Researcher: The target is an ArnR1-like winged helix-turn-helix domain-containing protein from an unclassified Methanosphaera, possibly just one domain of it. Its site is largely helical, mixing hydrophobic and charged side chains.

The target sequence is MVMDITKSILRSLLVNQEVGTIISSKKFNKLQIWKEEVTPYLEKLQNMGYIDSYRKSMGIKFKILKPISLNTISNL

The starting 73-residue minibinder is SEDDEAERIFNEAIELLRRIVKKAEEEGDEEALEKIDQRVRAAFKRIFQDDVSLSSVSEFLPIVLKFAPIVLN

Computed backbone of the complex, before any changes:
């Protein structure tokens, strides 16, 4: 098993979320792993149509547009 | 500030976790990797839901330390 810590974060946050759920936090965008590793994956998910991110909000805010599975995250 | 310290502690915990995972992968210890993944997911789910302050992310370090013996052998 190859473990990607960043993908584990994404699985914990995104898998099994209902469509329309808004995920927000003021604190996580300050973290190095979030800025450098999580954010590029979130951009990829947005380009694939899974989330819609709210630009220029304080902190993190995005909306689930399509169901996200474990395989969705694994294939990033 | 308190948030800066919590951020520093979290970054250190992530780096320790990367070393633990690397060691477990090198040894082919799939059981350890699965346990680590399960605990990391649970920890992040709790930490992310706590929206009051950044101080909660420092709680990640004790969780990682439970796996520290992996890098000591």
């Amino acid at each position: 098993m190859v473990m990607d810590i960043t993908k584990s974060i994404l699985r914990s946050l995104l898998v099994n979320q209902e469509v329309g759920t808004i995920i927000s936090s003021k604190k996580f965008n300050k973290l190095q792993i979030w800025k450098e590793e999580v954010t590029p994956y979130l951009e990829k998910l947005q380009n694939m149509g899974y989330i819609d991110s709210y630009r220029k909000s304080m902190g993190i805010k995005f909306k689930i547009l399509k169901p996200i599975s474990l395989n969705t995250i694994s294939n990033l | 500030s308190e948030d800066d310290e919590a951020e520093r502690i979290f970054n250190e915990a992530i780096e320790l976790l990367r070393r633990i995972v690397k060691k477990a992968e090198e040894e082919g210890d799939e059981e350890a990797l699965e346990k680590i993944d399960q605990r990391v997911r649970a920890a992040f789910k709790r930490i992310f839901q706590d929206d009051v302050s950044l101080s909660s992310v420092s709680e990640f370090l004790p969780i990682v330390l439970k796996f520290a013996p992996i890098v000591l052998n």

How do they meet?

Modeller: Mainly through the binder's first two helices, which cover target residues including M3, I5, I9, F28 and L31. Every structure and change in binding here is computed, not measured.

Researcher: Is binding impaired by the binder mutation E7→R?

Modeller: Yes, it's predicted to be impaired. E7, in helix 1, rests against the target's L31, whereas arginine only grazes Q32. The pose shifts and loses packing on target I33 and W34, so the longer, positive side chain may fit poorly.

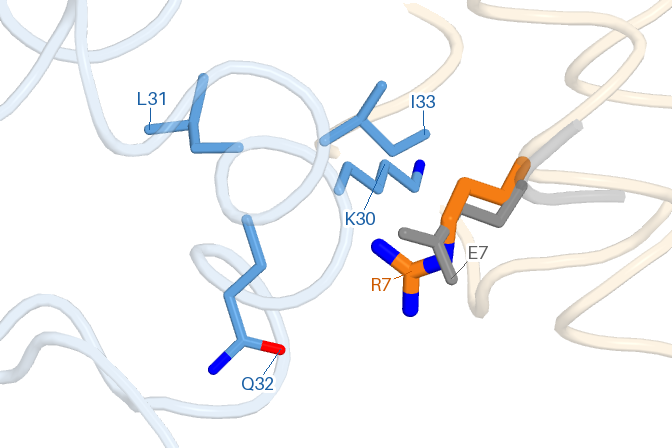
E7→R beside target K30, L31, Q32 and I33, with the old side chain gray, the new one orange and target residues blue. Dashes in these pictures mark polar contacts in a single prediction; the text goes by what most predictions agree on, which may be fewer bonds.

Researcher: Could you tell me whether E25→N, D29→N and E30→K together improve affinity?

Modeller: No, predicted affinity is steady, and the baseline stays. In helix 1, N25 keeps glutamate's packing on target V2 and its hydrogen bond to M3's backbone. Loop position 29 makes no lasting contact either way. In helix 2, K30 loses the bond to target M1's backbone, which the combination apparently tolerates.

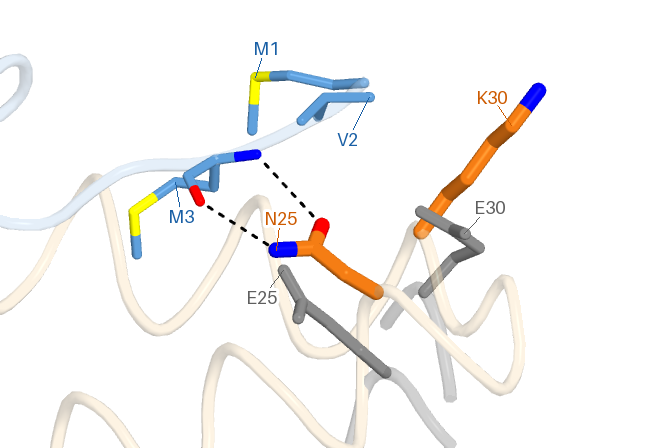
E25→N and E30→K beside target M1, V2 and M3.

Researcher: Is F48→Y better, worse or a tie?

Modeller: A predicted tie, so it isn't kept. This helix 2 ring still meets target L13 and F28, exchanging S25 and W34 for I23. Tyrosine probably preserves enough aromatic packing.

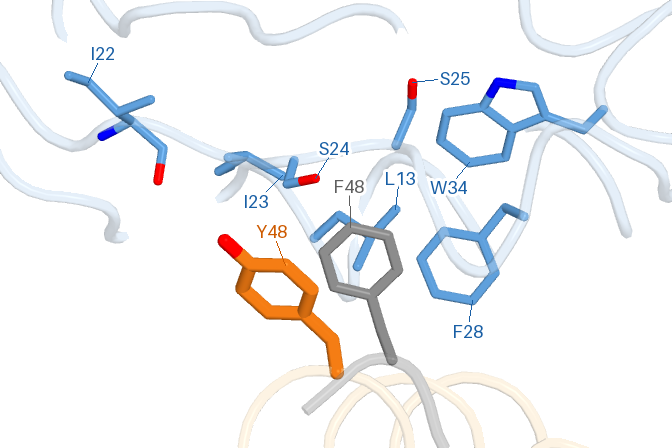
F48→Y among target L13, I23, S25, F28 and W34.

Researcher: Does S55→K impair binding?

Modeller: Not at all; predicted binding is enhanced, and this becomes the baseline. Neither residue at this helix 3 position steadily touches the target. Binder F10 gains packing on target I33, and binder F44 on target F28, but no direct contact explains the improvement.

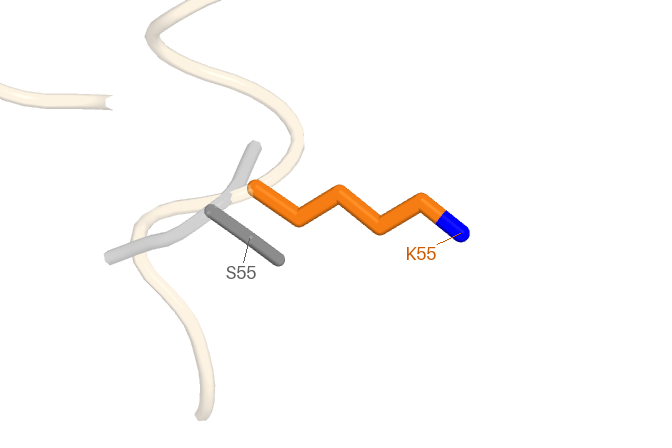
S55→K, with no target residue near enough to draw.

Researcher: Does D51→Y improve affinity?

Modeller: No, modelled affinity drops. The loop aspartate hydrogen-bonds to target S25 and the backbone of K26; tyrosine only leans on K27. The bulky ring seems a poor substitute for those polar links.

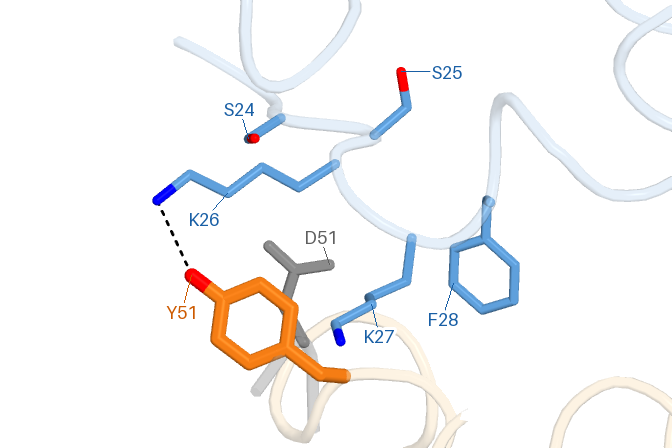
D51→Y beside target S25, K26 and K27.

Researcher: How would you tag N11→L: better, worse or tie?

Modeller: Far worse, by prediction. N11, in helix 1, only brushes target Q32, yet the leucine variant cannot be reliably placed on the target. So light a contact doesn't explain the loss.

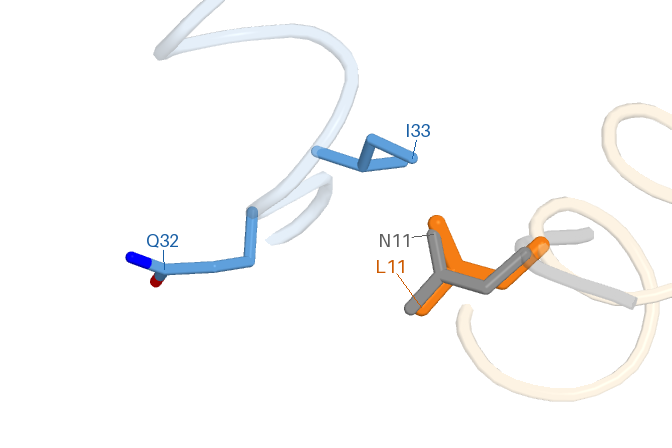
N11→L near target Q32 and I33.

Researcher: Is binding weakened by V21→A?

Modeller: Yes, it's expected to weaken. Valine in helix 1 touches target M3 and I5, while alanine reaches only M3, probably leaving this hydrophobic patch underfilled.

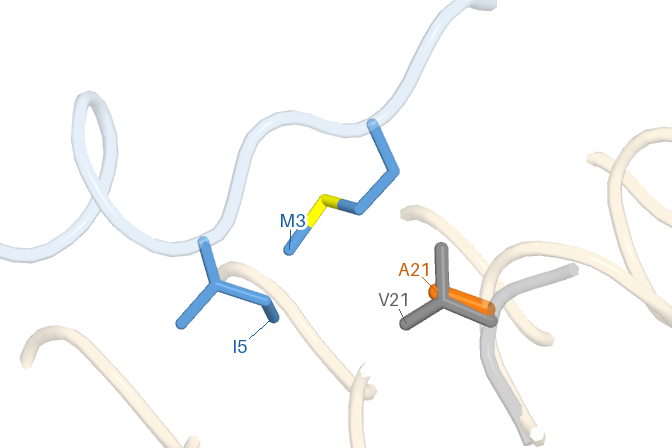
V21→A beside target M3 and I5.

Researcher: Do E7→I, F48→K and S53→H raise affinity?

Modeller: No, computed affinity falls. I7 retains target L31 and adds K30, while loop residue 53 loses a faint touch on target K27. K48 gives up the ring's packing on target L13, F28 and W34. Putting charge by that hydrophobic patch is a plausible cause, though this trial doesn't isolate it.

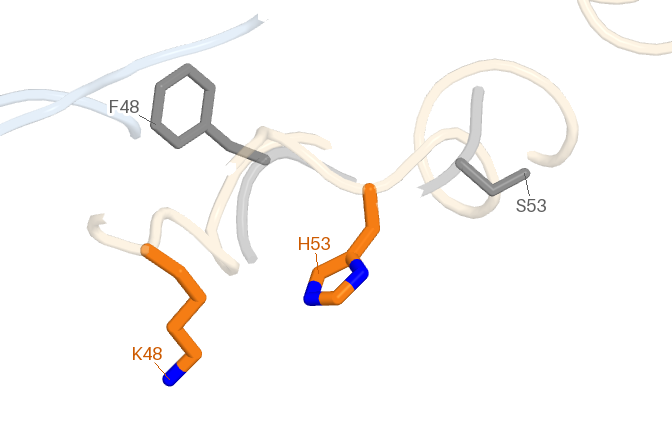
F48→K and S53→H, with the old binder laid onto the new pose and no target residue near enough to draw.

Researcher: Better, worse or tie for R18→P?

Modeller: Far worse in the prediction. R18 lies against target I5 and forms a salt bridge with E37; the variant has no dependable pose. Proline removes the charge and probably disrupts helix 1.

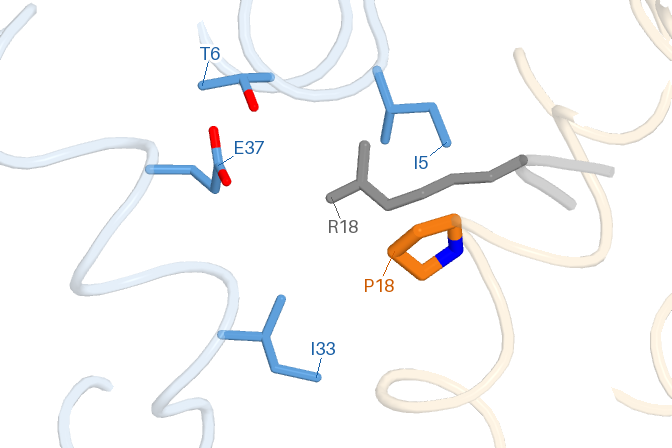
R18→P near target I5, T6, I33 and E37.

Researcher: Is binding impaired by F48→M?

Modeller: No, it's predicted to strengthen, giving a new baseline. Methionine keeps target L13 and F28 but loses I23, S25 and W34, while binder F44 gains target I5 and S8. A flexible hydrophobic chain may let helix 2 settle differently.

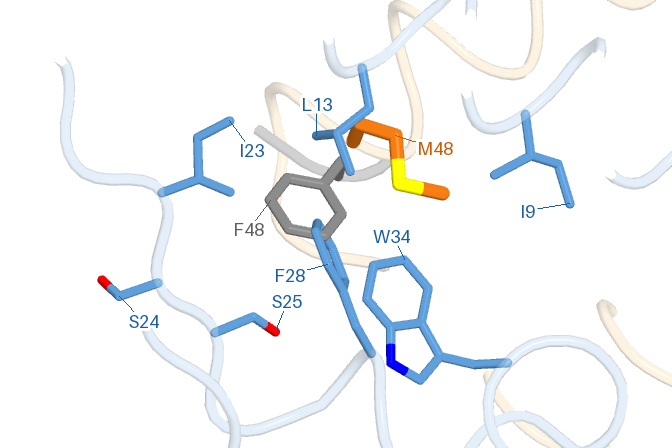
F48→M among target L13, I23, S25, F28 and W34.

Researcher: Tell me whether R18→W, L33→A and F44→N improve affinity.

Modeller: No, predicted affinity drops sharply. In the baseline, R18 pairs with target E37, while in helix 2, L33 covers target M1 and F44 covers target I5, S8 and I9. No trustworthy pose emerges for the variant. Losing both charge and hydrophobic bulk may be responsible, but the blame can't be divided.

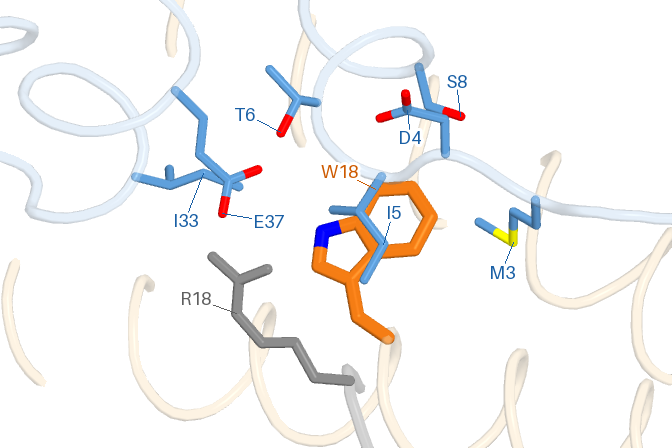
R18→W near target I5, I33 and E37, with the variant laid onto the earlier design's pose.

Researcher: Which tag fits V52→L: better, worse or tie?

Modeller: A computed tie, so valine stays. Both loop residues nestle against target K27, F28 and L31, and the extra carbon seems to add little.

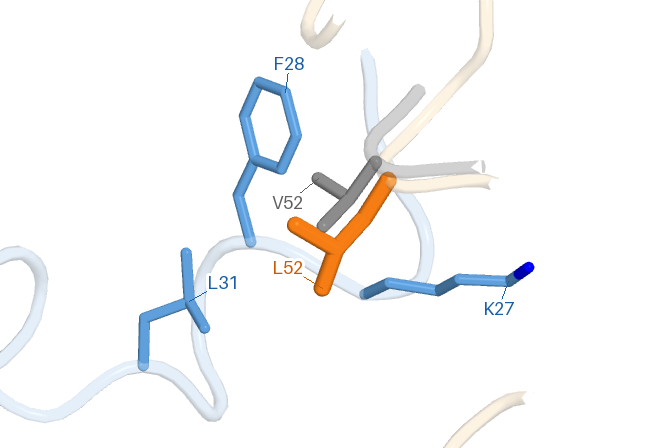
V52→L beside target K27, F28 and L31.

Researcher: Do R18→V, E34→V and D37→Y impair binding?

Modeller: Yes, severely, according to the prediction. Valine cannot keep R18's salt bridge. In helix 2, E34 only skims target M1, but D37 contacts target M1 and M3 and hydrogen-bonds to S8. The variant's placement is uncertain; lost polar links may matter, though no single mutation is isolated.

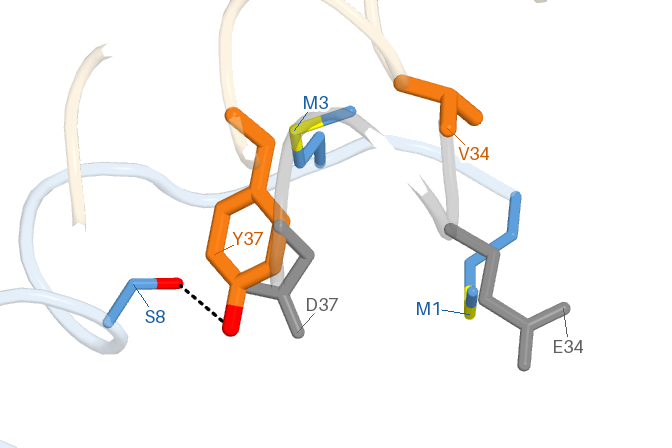
D37→Y and E34→V near target M1, M3 and S8.

Researcher: Does affinity improve with N11→H?

Modeller: No, modelled affinity falls steeply. Asparagine lightly touches target L31 and Q32, whereas histidine presses on I33. Elsewhere, binder D3 loses its salt bridge to target K27. The larger side chain may force an unfavorable rearrangement.

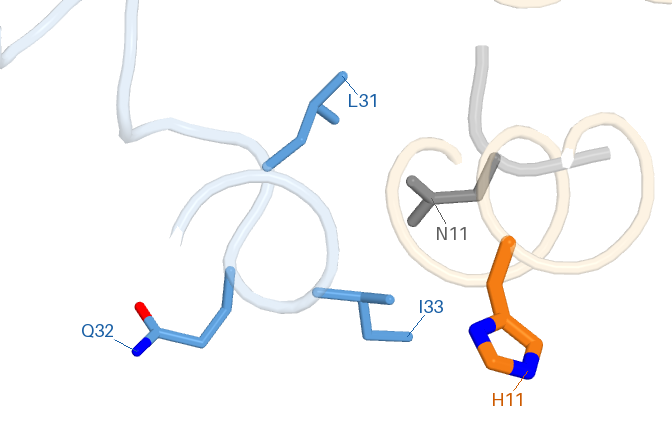
N11→H beside target L31, Q32 and I33.

Researcher: Tag D51→Q as better, worse or tie.

Modeller: Far worse, as computed. D51 hydrogen-bonds to target S25 and, through its own backbone, to K27. Glutamine holds no stable contact. As with tyrosine, aspartate's short reach or negative charge seems to be missed.

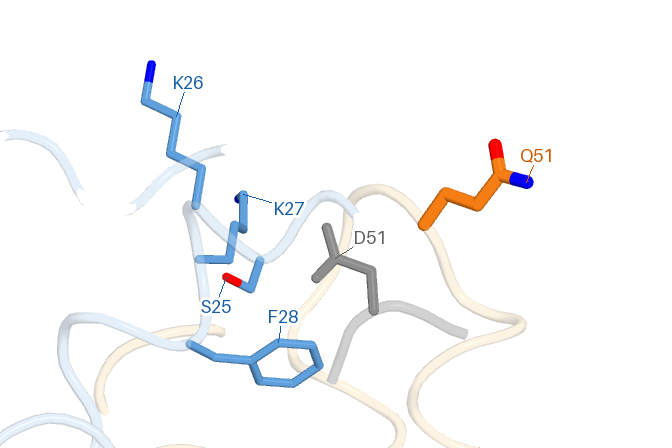
D51→Q near target S25, K26, K27 and F28.

Researcher: Is binding impaired by N11→D, M48→F and E59→A?

Modeller: No, predicted binding is enhanced, and all three are kept. D11 now sits against target Q32 and hydrogen-bonds to its backbone. The restored F48 adds target I9, L31 and W34 to L13 and F28. Position 59, in helix 3, has no persistent contact before or after. No one mutation can take the credit.

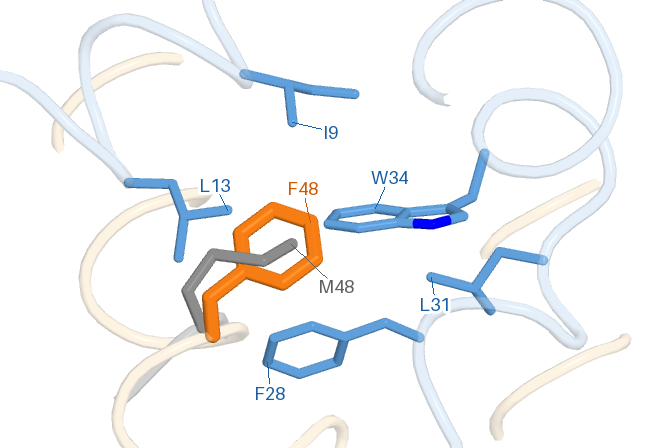
M48→F among target I9, L13, F28, L31 and W34.

Researcher: Which design is best overall?

Modeller: That last one, predicted to bind far better than the start, with a confidently modelled interface. Its net mutations are N11→D, S55→K and E59→A.

Its sequence is SEDDEAERIFDEAIELLRRIVKKAEEEGDEEALEKIDQRVRAAFKRIFQDDVSLKSVSAFLPIVLKFAPIVLN

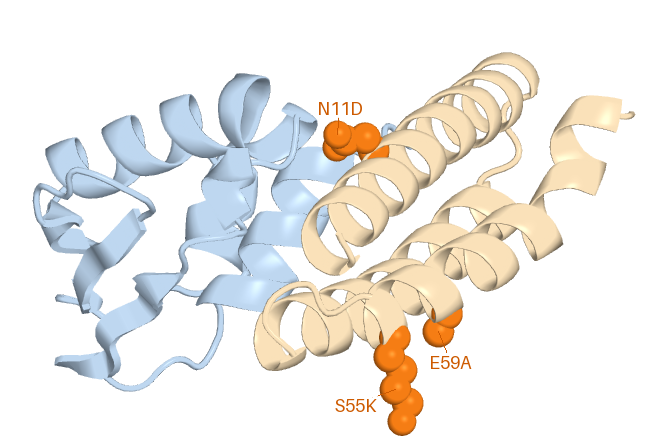
The final complex, with the target pale blue, the binder pale orange and side chains that differ from the start as orange spheres.

Researcher: What does this target want from a binder?

Modeller: The predictions favor hydrophobic packing edged by specific polar links. On the binder, V21 covers target M3 and does better than alanine, F44 covers target I5 and I9, and position 48 meets target L13 and F28. Phenylalanine, tyrosine or methionine suits 48, with methionine ahead as a single mutation. Valine or leucine serves at 52.

Among polar binder residues, they favor D51 by target S25 and K27, and R18 opposite target E37. D37 bonds to target S8, though, like F44, it changes only alongside other mutations. Binder position 11 appears to need a small polar side chain, asparagine or aspartate, and lysine at 55 helps for unclear reasons.

They argue against leucine or histidine at 11, tyrosine or glutamine at 51, arginine at 7, proline at 18 and, less certainly, lysine at 48.